# A nanobody against a cyclophilin TM1367-like domain-containing protein

Target sequence: MSTKIKIHTASTGYVEAEIIEEKNPETSKAIIDSLPFESSASTWGEEVYFSIPVDVNEEKSQQEVEIGDCGYWPSGNCFCIFFGRTPASSGDKPVAASPVNVFGRVLGDPKVFNKVKDGETIKVEKA

Starting nanobody, numbered sequentially along the chain: EVQLVESGGGVVQPGGSLRLSCVASRIDYKILLAAWYRQTPGNQRDWLATILESGRLVYADSVKGRFTVSRDNAKNTVYLQMNSLRPEDTALYYCRDLIYRYWGQGTLVTVSS

This is the structural model for those sequences.
């Protein structure tokens, strides 16, 4: 059973994602327990990331992720949405600046996050 | 709160060089993951270069080979060395801490004859 969340910005409207708890269960639980939250989005290539009130360590972390992945970045206490190449990428897959705990996946086309501008309000809540 | 302060901007002829500096306002704040951006009027800030926590350097294609990012940990300063400057490099240049997402105020670079 997976928890669904919705992610909102003025540029994208609501975008659904699902929590995939088997990869990083401690991270997934901490994120679910902290919902809802609101933050200010930052961009880094084809990645949107924002601070959240979650403080967990690296779990089963990885630096190369898949397009559509949602990852938790311990270095910045951030929720990250990967939708394409980042400045750290050498190929087509997203590469985080340092390892992230993947905890979810965007449902539908993750490339809609290309619309997000730096500084835009981003909200996350249970769907 | 931490402020980042850019300096080193100015007017330079095409083909010239400038070195930009970025320091944190707090002496106890360490800049670990930093990026440089630039902005022309009416446009979003364009990413130029990042120094990763590992020390790995990455550059936008538009500046690769001409710009070099570096960090001096003893001075808690991030630099952008800009060589072979072109008129299209004219912009307001920003330093950003990517971990805590602080911006600087910007330093103006004008490349003109």

All structures and binding effects here come from computation, not from measurement.

## CDR3 at the target's Trp73 and Ser42

Trial 1 makes Ile99→Glu, which is predicted to weaken binding greatly relative to the starting design. The binder's Ile99 rests against the target's Trp73, whereas the variant has no reliable pose. A carboxylate probably pays to shed water and gains little from this aromatic surface.

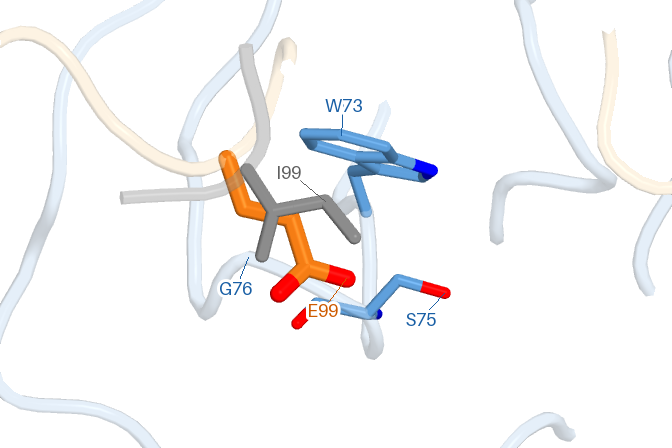
Ile99→Glu near the target's Trp73, with the old side chain gray, the new one orange and target residues blue. In every panel, a dashed line is a polar contact in that particular model; only those that persist from model to model count as bonds in the text.

In trial 2, the Arg101→Gln variant is predicted to engage the target more strongly than the starting design. Arginine hydrogen-bonds to the backbone of the target's Ser40. Glutamine bonds to its Ser42 and Ser51 instead, while still lying against Ser42 and Tyr49. A shorter, neutral amide seems well matched to these hydroxyls, and Gln101 is carried forward.

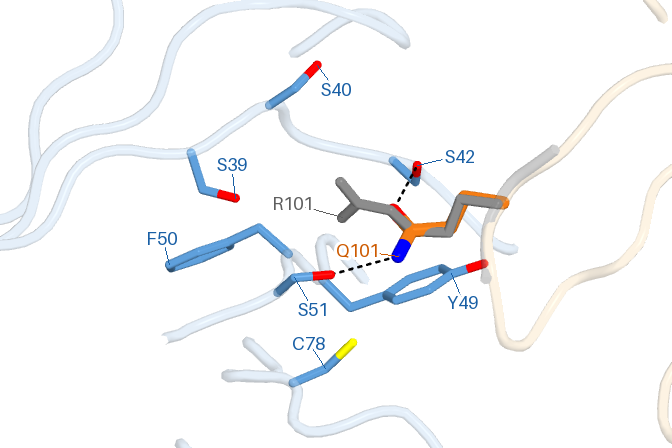
Arg101→Gln among the target's Ser40, Ser42, Tyr49 and Ser51.

After Thr50→Glu, Leu98→Met and Gln101→Phe in trial 3, the binder is expected to lose much affinity relative to the best design so far. Its Thr50 and Leu98 normally touch the target's Trp44, and Leu98 also makes a backbone hydrogen bond to Tyr49. The variant's placement is uncertain. Burying a charge or losing the amide could each be costly, but their effects cannot be separated.

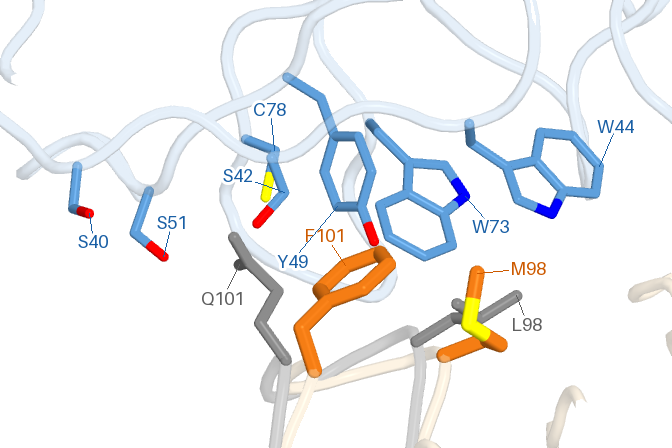
Gln101→Phe and Leu98→Met, overlaid on the earlier pose, near the target's Ser42, Trp44 and Tyr49.

Trial 4 pairs Arg96→Lys with Tyr100→His and makes the predicted interaction stronger. Like arginine, the binder's Lys96 hydrogen-bonds to the target's Ser42 and forms a salt bridge with Asp118. Neither residue at position 100 touches the target steadily, so the contacts do not explain the gain. Both mutations join Gln101 in the best design so far.

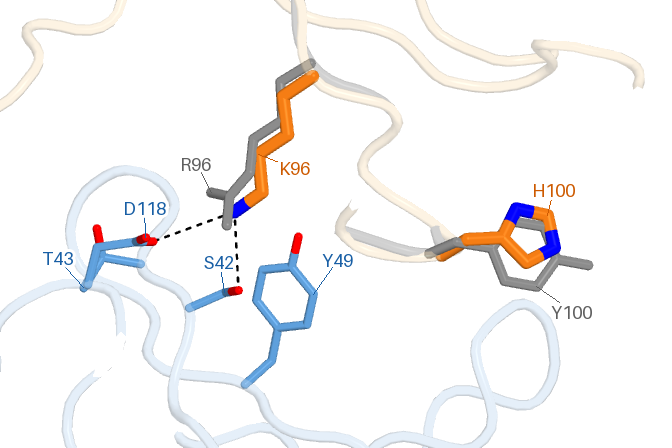
Arg96→Lys and Tyr100→His, with the target's Ser42 and Asp118.

## The CDR loops around Trp44, Trp73 and Ala88

In trial 5, the variant with Leu33→Met, Arg56→Val and Leu98→Met binds far less strongly in the model than the best design so far. The methionines preserve the leucines' contacts: position 33 with the target's Trp73 and Ala97, and position 98 with Trp44 and Tyr49. Valine, however, loses Arg56's packing and hydrogen bond to the backbone of the target's Ala88. The binder's Gln101 also loses its bond to Ser42. These losses plausibly matter, though no mutation is isolated.

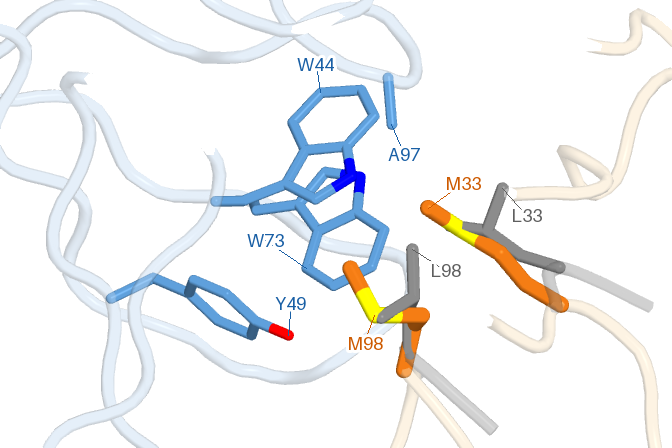
Leu98→Met and Leu33→Met beside the target's Trp44, Tyr49, Trp73 and Ala97.

After Thr50→Phe and Arg56→Ile in trial 6, predicted affinity falls sharply. In the best design so far, Thr50 both touches and hydrogen-bonds to the target's Trp44, while Arg56 bonds to Ala88. No dependable pose emerges for the variant. Neither new side chain can supply those bonds, and phenylalanine may also be too bulky.

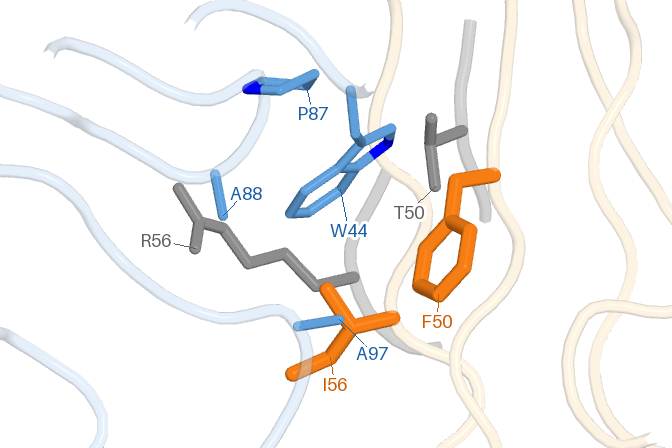
Thr50→Phe and Arg56→Ile near the target's Trp44 and Ala88.

Trial 7 combines Tyr29→Ser and Ile99→Leu, leaving the predicted interaction neither clearly stronger nor weaker. Binder position 29 has no lasting target contact with either residue. Leu99 keeps the contact with the target's Trp73 and adds Ser75, without evident benefit. Neither mutation is kept.

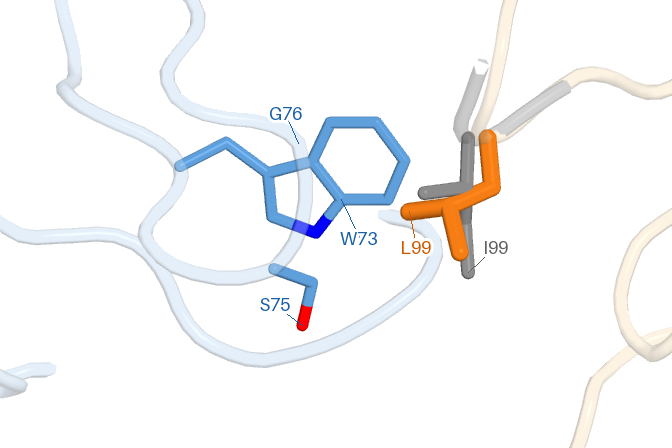
Ile99→Leu by the target's Trp73, Ser75 and Gly76.

Trial 8 tests Ile99→Leu alone, and this variant is expected to bind about as strongly as the best design so far. Leucine again meets the target's Trp73 and Ser75, suggesting that either aliphatic shape will serve. Comparison with trial 7 also implies that Tyr29→Ser has little effect. Ile99 stays.

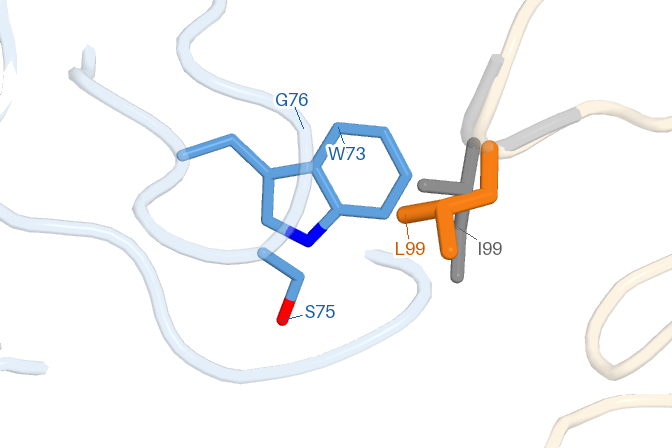
Ile99→Leu alone, with the target's Trp73 and Ser75.

With Leu98→Phe and Gln101→Leu in trial 9, the binder shows a large computed loss of affinity. The model cannot place it with confidence. Phenylalanine may crowd the target's Trp44, where Leu98 sits, and leucine cannot reproduce Gln101's hydrogen bonds to the target's serines.

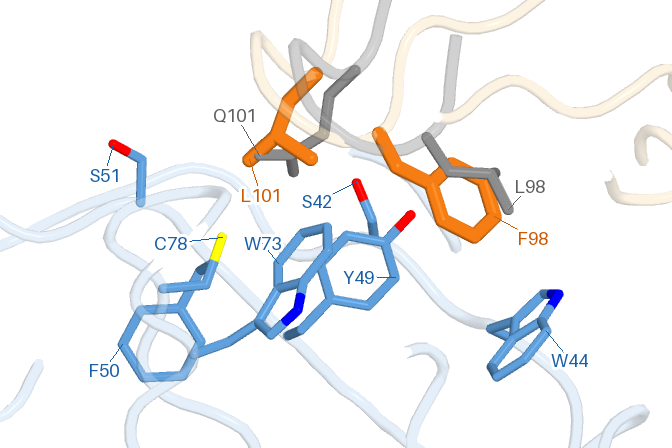
Leu98→Phe and Gln101→Leu near the target's Ser42, Trp44, Tyr49 and Ser51.

## The polar patch of Ser42, Ser51 and Asp118

In trial 10, Lys96→Arg makes the predicted interaction weaker than in the best design so far. Both side chains reach the target's Ser42 and Asp118, so the contacts give no reason. Because His100 is retained, however, this reversal isolates a preference for lysine, whose compact charged tip may fit more easily. Lys96 stays.

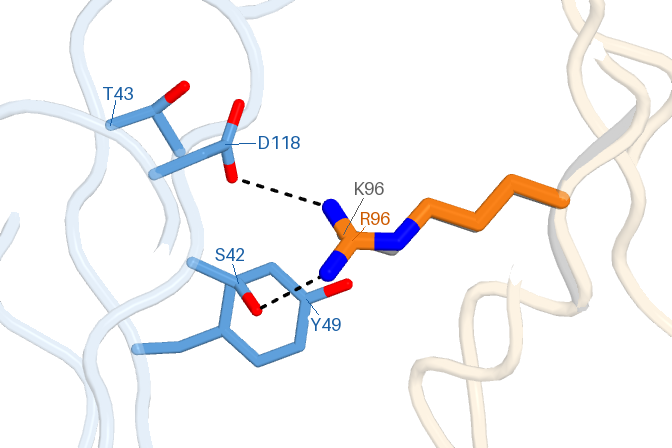
Lys96→Arg beside the target's Ser42 and Asp118.

The Gln101→Arg variant of trial 11 is predicted to engage the target less strongly. Arginine bonds to the target's Ser51 and the Ser40 backbone but lacks glutamine's bond to Ser42. The binder's Thr50 also stops packing against Trp44, hinting that the longer side chain shifts the fit. As in trial 2, glutamine is preferred.

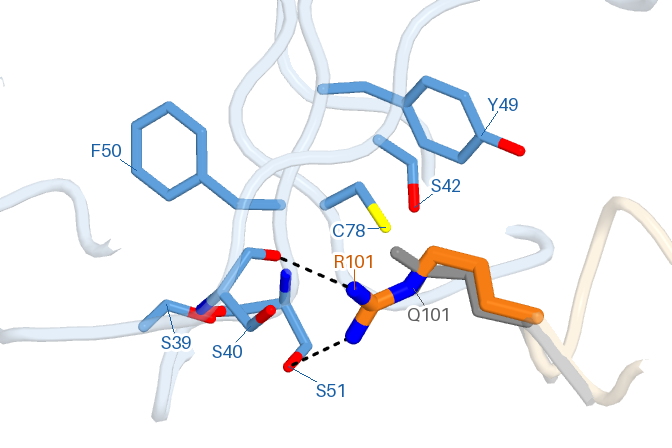
Gln101→Arg among the target's Ser40, Ser42, Tyr49 and Ser51.

## The Ala88 loop and the aromatic surface

After Leu33→Tyr and Arg56→Trp in trial 12, expected affinity drops far below that of the best design so far. No convincing pose is found. Tyrosine may overfill Leu33's space against the target's Trp73 and Ala97, and rigid tryptophan is unlikely to mimic arginine's reach to Ala88.

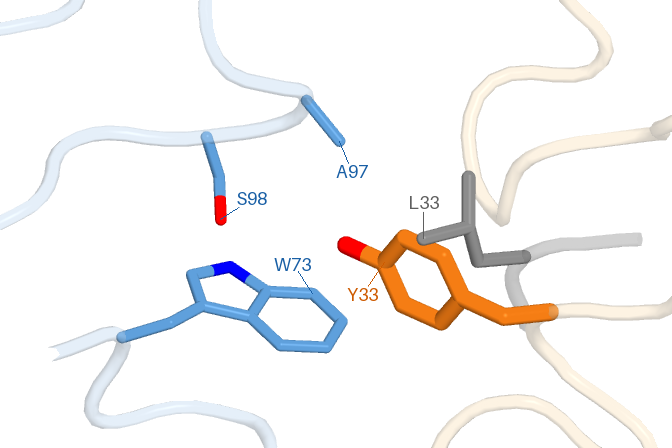
Leu33→Tyr near the target's Trp73, Ala97 and Ser98.

Trial 13 makes only Arg56→Gly, and the modelled interaction becomes much weaker. Without a side chain, the position loses its packing and hydrogen bond to the target's Ala88. Arginine apparently serves as a long donor to that loop's backbone, although glycine may also loosen CDR2. This fits every earlier replacement of Arg56.

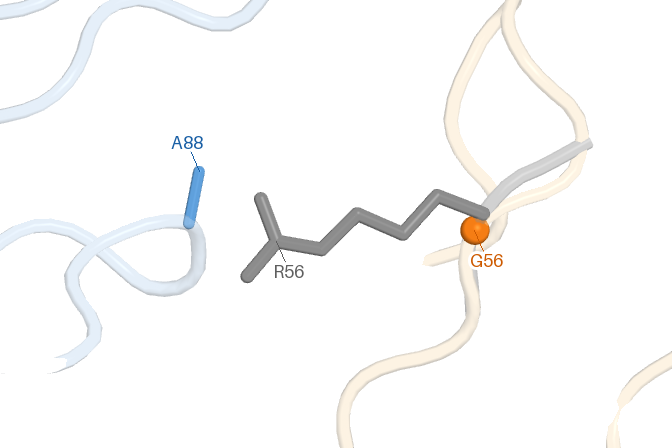
Arg56→Gly opposite the target's Ala88.

In trial 14, the variant with Arg56→Tyr and Gln101→Phe is predicted to bind far less strongly. Its position on the target is unresolved. Aromatic rings replace the side chains that bond to the target's Ala88, Ser42 and Ser51, and either substitution could account for the loss.

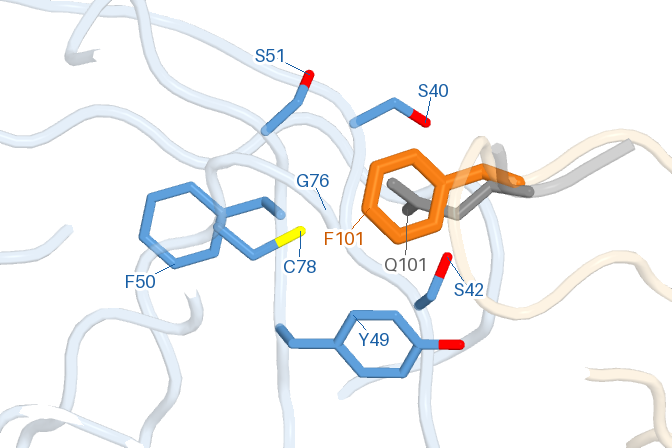
Gln101→Phe near the target's Ser42, Tyr49 and Ser51.

After Leu33→Arg, Leu98→Phe and Ile99→Thr in trial 15, the binder shows a steep predicted loss of affinity. It has no trustworthy pose. The original aliphatic residues cover the target's Trp73 and Trp44, and adding charge, bulk and polarity together probably spoils that fit.

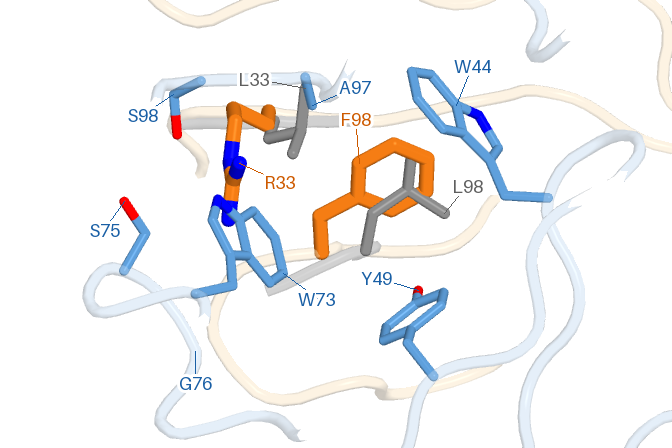
Leu98→Phe and Leu33→Arg, overlaid on the earlier pose, near the target's Trp44, Trp73 and Ala97.

In trial 16, Leu52→Ile and Gln101→Asn make the computed interaction much weaker. The model settles on no pose, conservative as both mutations look. Isoleucine branches closer to the backbone, which may disturb Leu52's fit against the target's Trp44 and Ala97. Asparagine keeps the amide but may fall short of the target's serines.

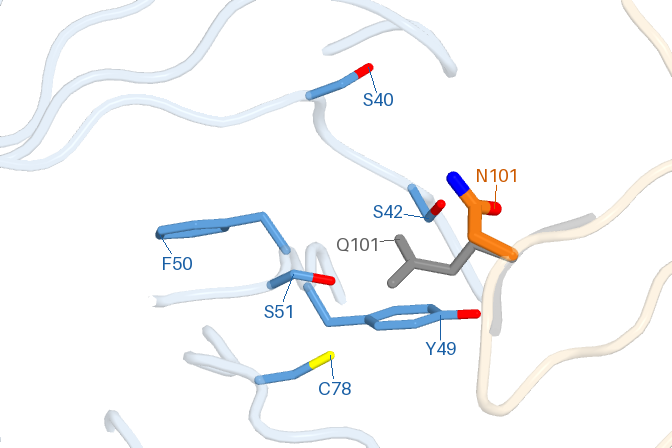
Gln101→Asn, overlaid on the earlier pose, near the target's Ser42 and Ser51.

The trial 17 variant, with Val58→Asp and Ile99→Lys, is expected to engage the target far less strongly. It cannot be placed reliably. Charges now replace the nonpolar side chains facing the target's Pro87 and Trp73. As in trial 1, the cost of removing water from a charge is a plausible explanation.

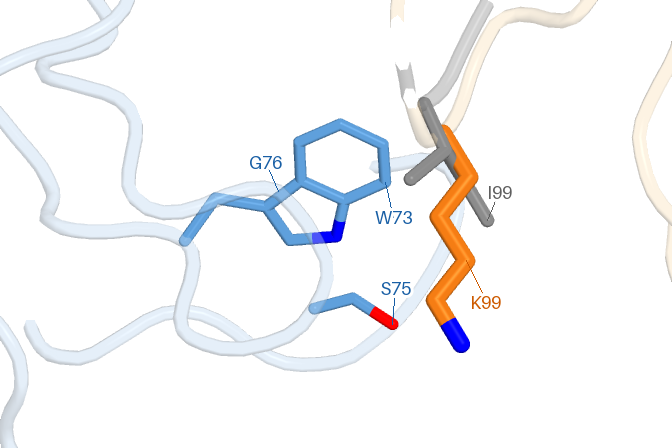
Ile99→Lys near the target's Trp73, Ser75 and Gly76.

## The surface of Trp44 and Pro87

After Thr50→Trp in trial 18, predicted affinity is far below that of the best design so far. Threonine nestles against the target's Trp44 and hydrogen-bonds to it, while the variant yields no credible pose. The site probably has room only for a small residue, consistent with the variants carrying Glu50 and Phe50.

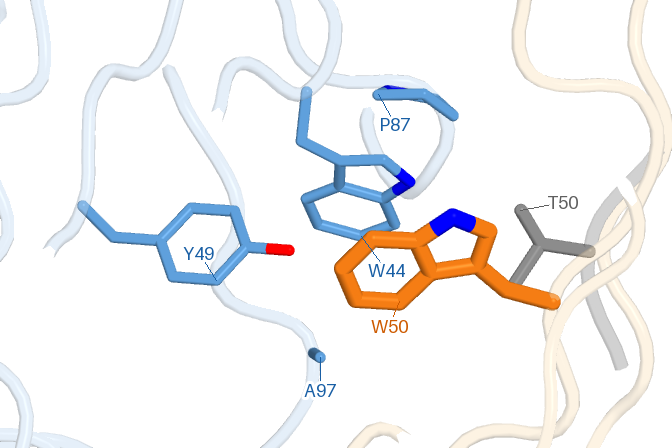
Thr50→Trp near the target's Trp44, Tyr49, Pro87 and Ala97.

Trial 19 combines Tyr29→Ser, Leu32→Thr and Val58→Leu, making the predicted interaction stronger. Binder positions 29 and 32 make no steady target contact before or after. Val58 touches only the target's Pro87, whereas leucine also reaches Trp44 and Ala88. Fuller nonpolar packing is a plausible cause, but Val58→Leu is not tested alone. All three mutations are kept.

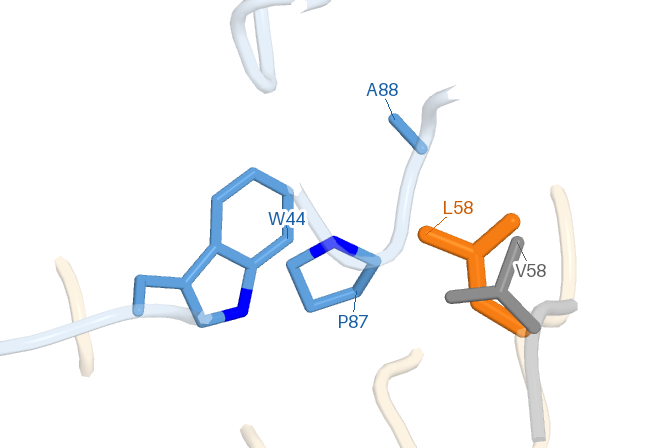
Val58→Leu against the target's Trp44, Pro87 and Ala88.

## The whole interface

The best design overall carries Tyr29→Ser, Leu32→Thr, Val58→Leu, Arg96→Lys, Tyr100→His and Arg101→Gln. It is predicted to bind far better than the starting nanobody, with a confidently modelled interface.

Final sequence: EVQLVESGGGVVQPGGSLRLSCVASRIDSKITLAAWYRQTPGNQRDWLATILESGRLLYADSVKGRFTVSRDNAKNTVYLQMNSLRPEDTALYYCKDLIHQYWGQGTLVTVSS

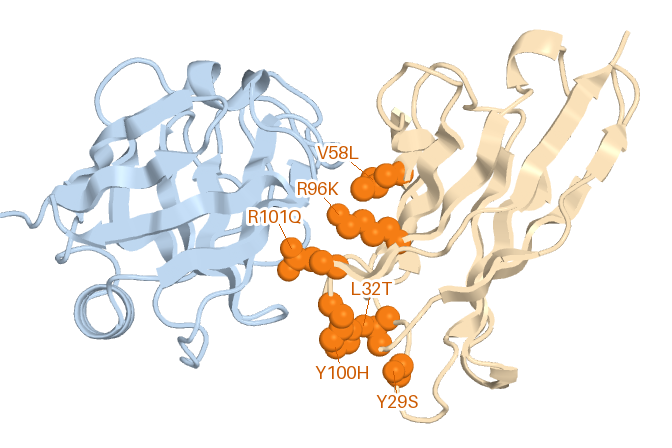
The final complex, with the target pale blue, the binder pale orange and side chains that differ from the start as orange spheres.

The predictions favor a binder that covers the target's exposed rings with mid-sized aliphatic side chains. Leu33 and isoleucine or leucine at 99 meet the target's Trp73. Leu52, Leu58 and Leu98 surround its Trp44, with Leu98 also bonding through its backbone to Tyr49. Leu58 and the framework's Trp47 cover the target's Pro87.

The favored polar residues appear to need the right size and reach: Thr50 for the target's Trp44, Arg56 for its Ala88 backbone, Gln101 for Ser42 and Ser51, and Lys96 for Ser42 and Asp118. The framework's Trp103 also bonds to Asp118.

Single mutations argue against a negative charge at binder position 99, a bulky ring at 50, removal of the side chain at 56, and arginine at 96 or 101. With less certainty, combined mutations argue against aromatic residues at 33, 56, 98 and 101, charges at the nonpolar contacts, and shortening Gln101.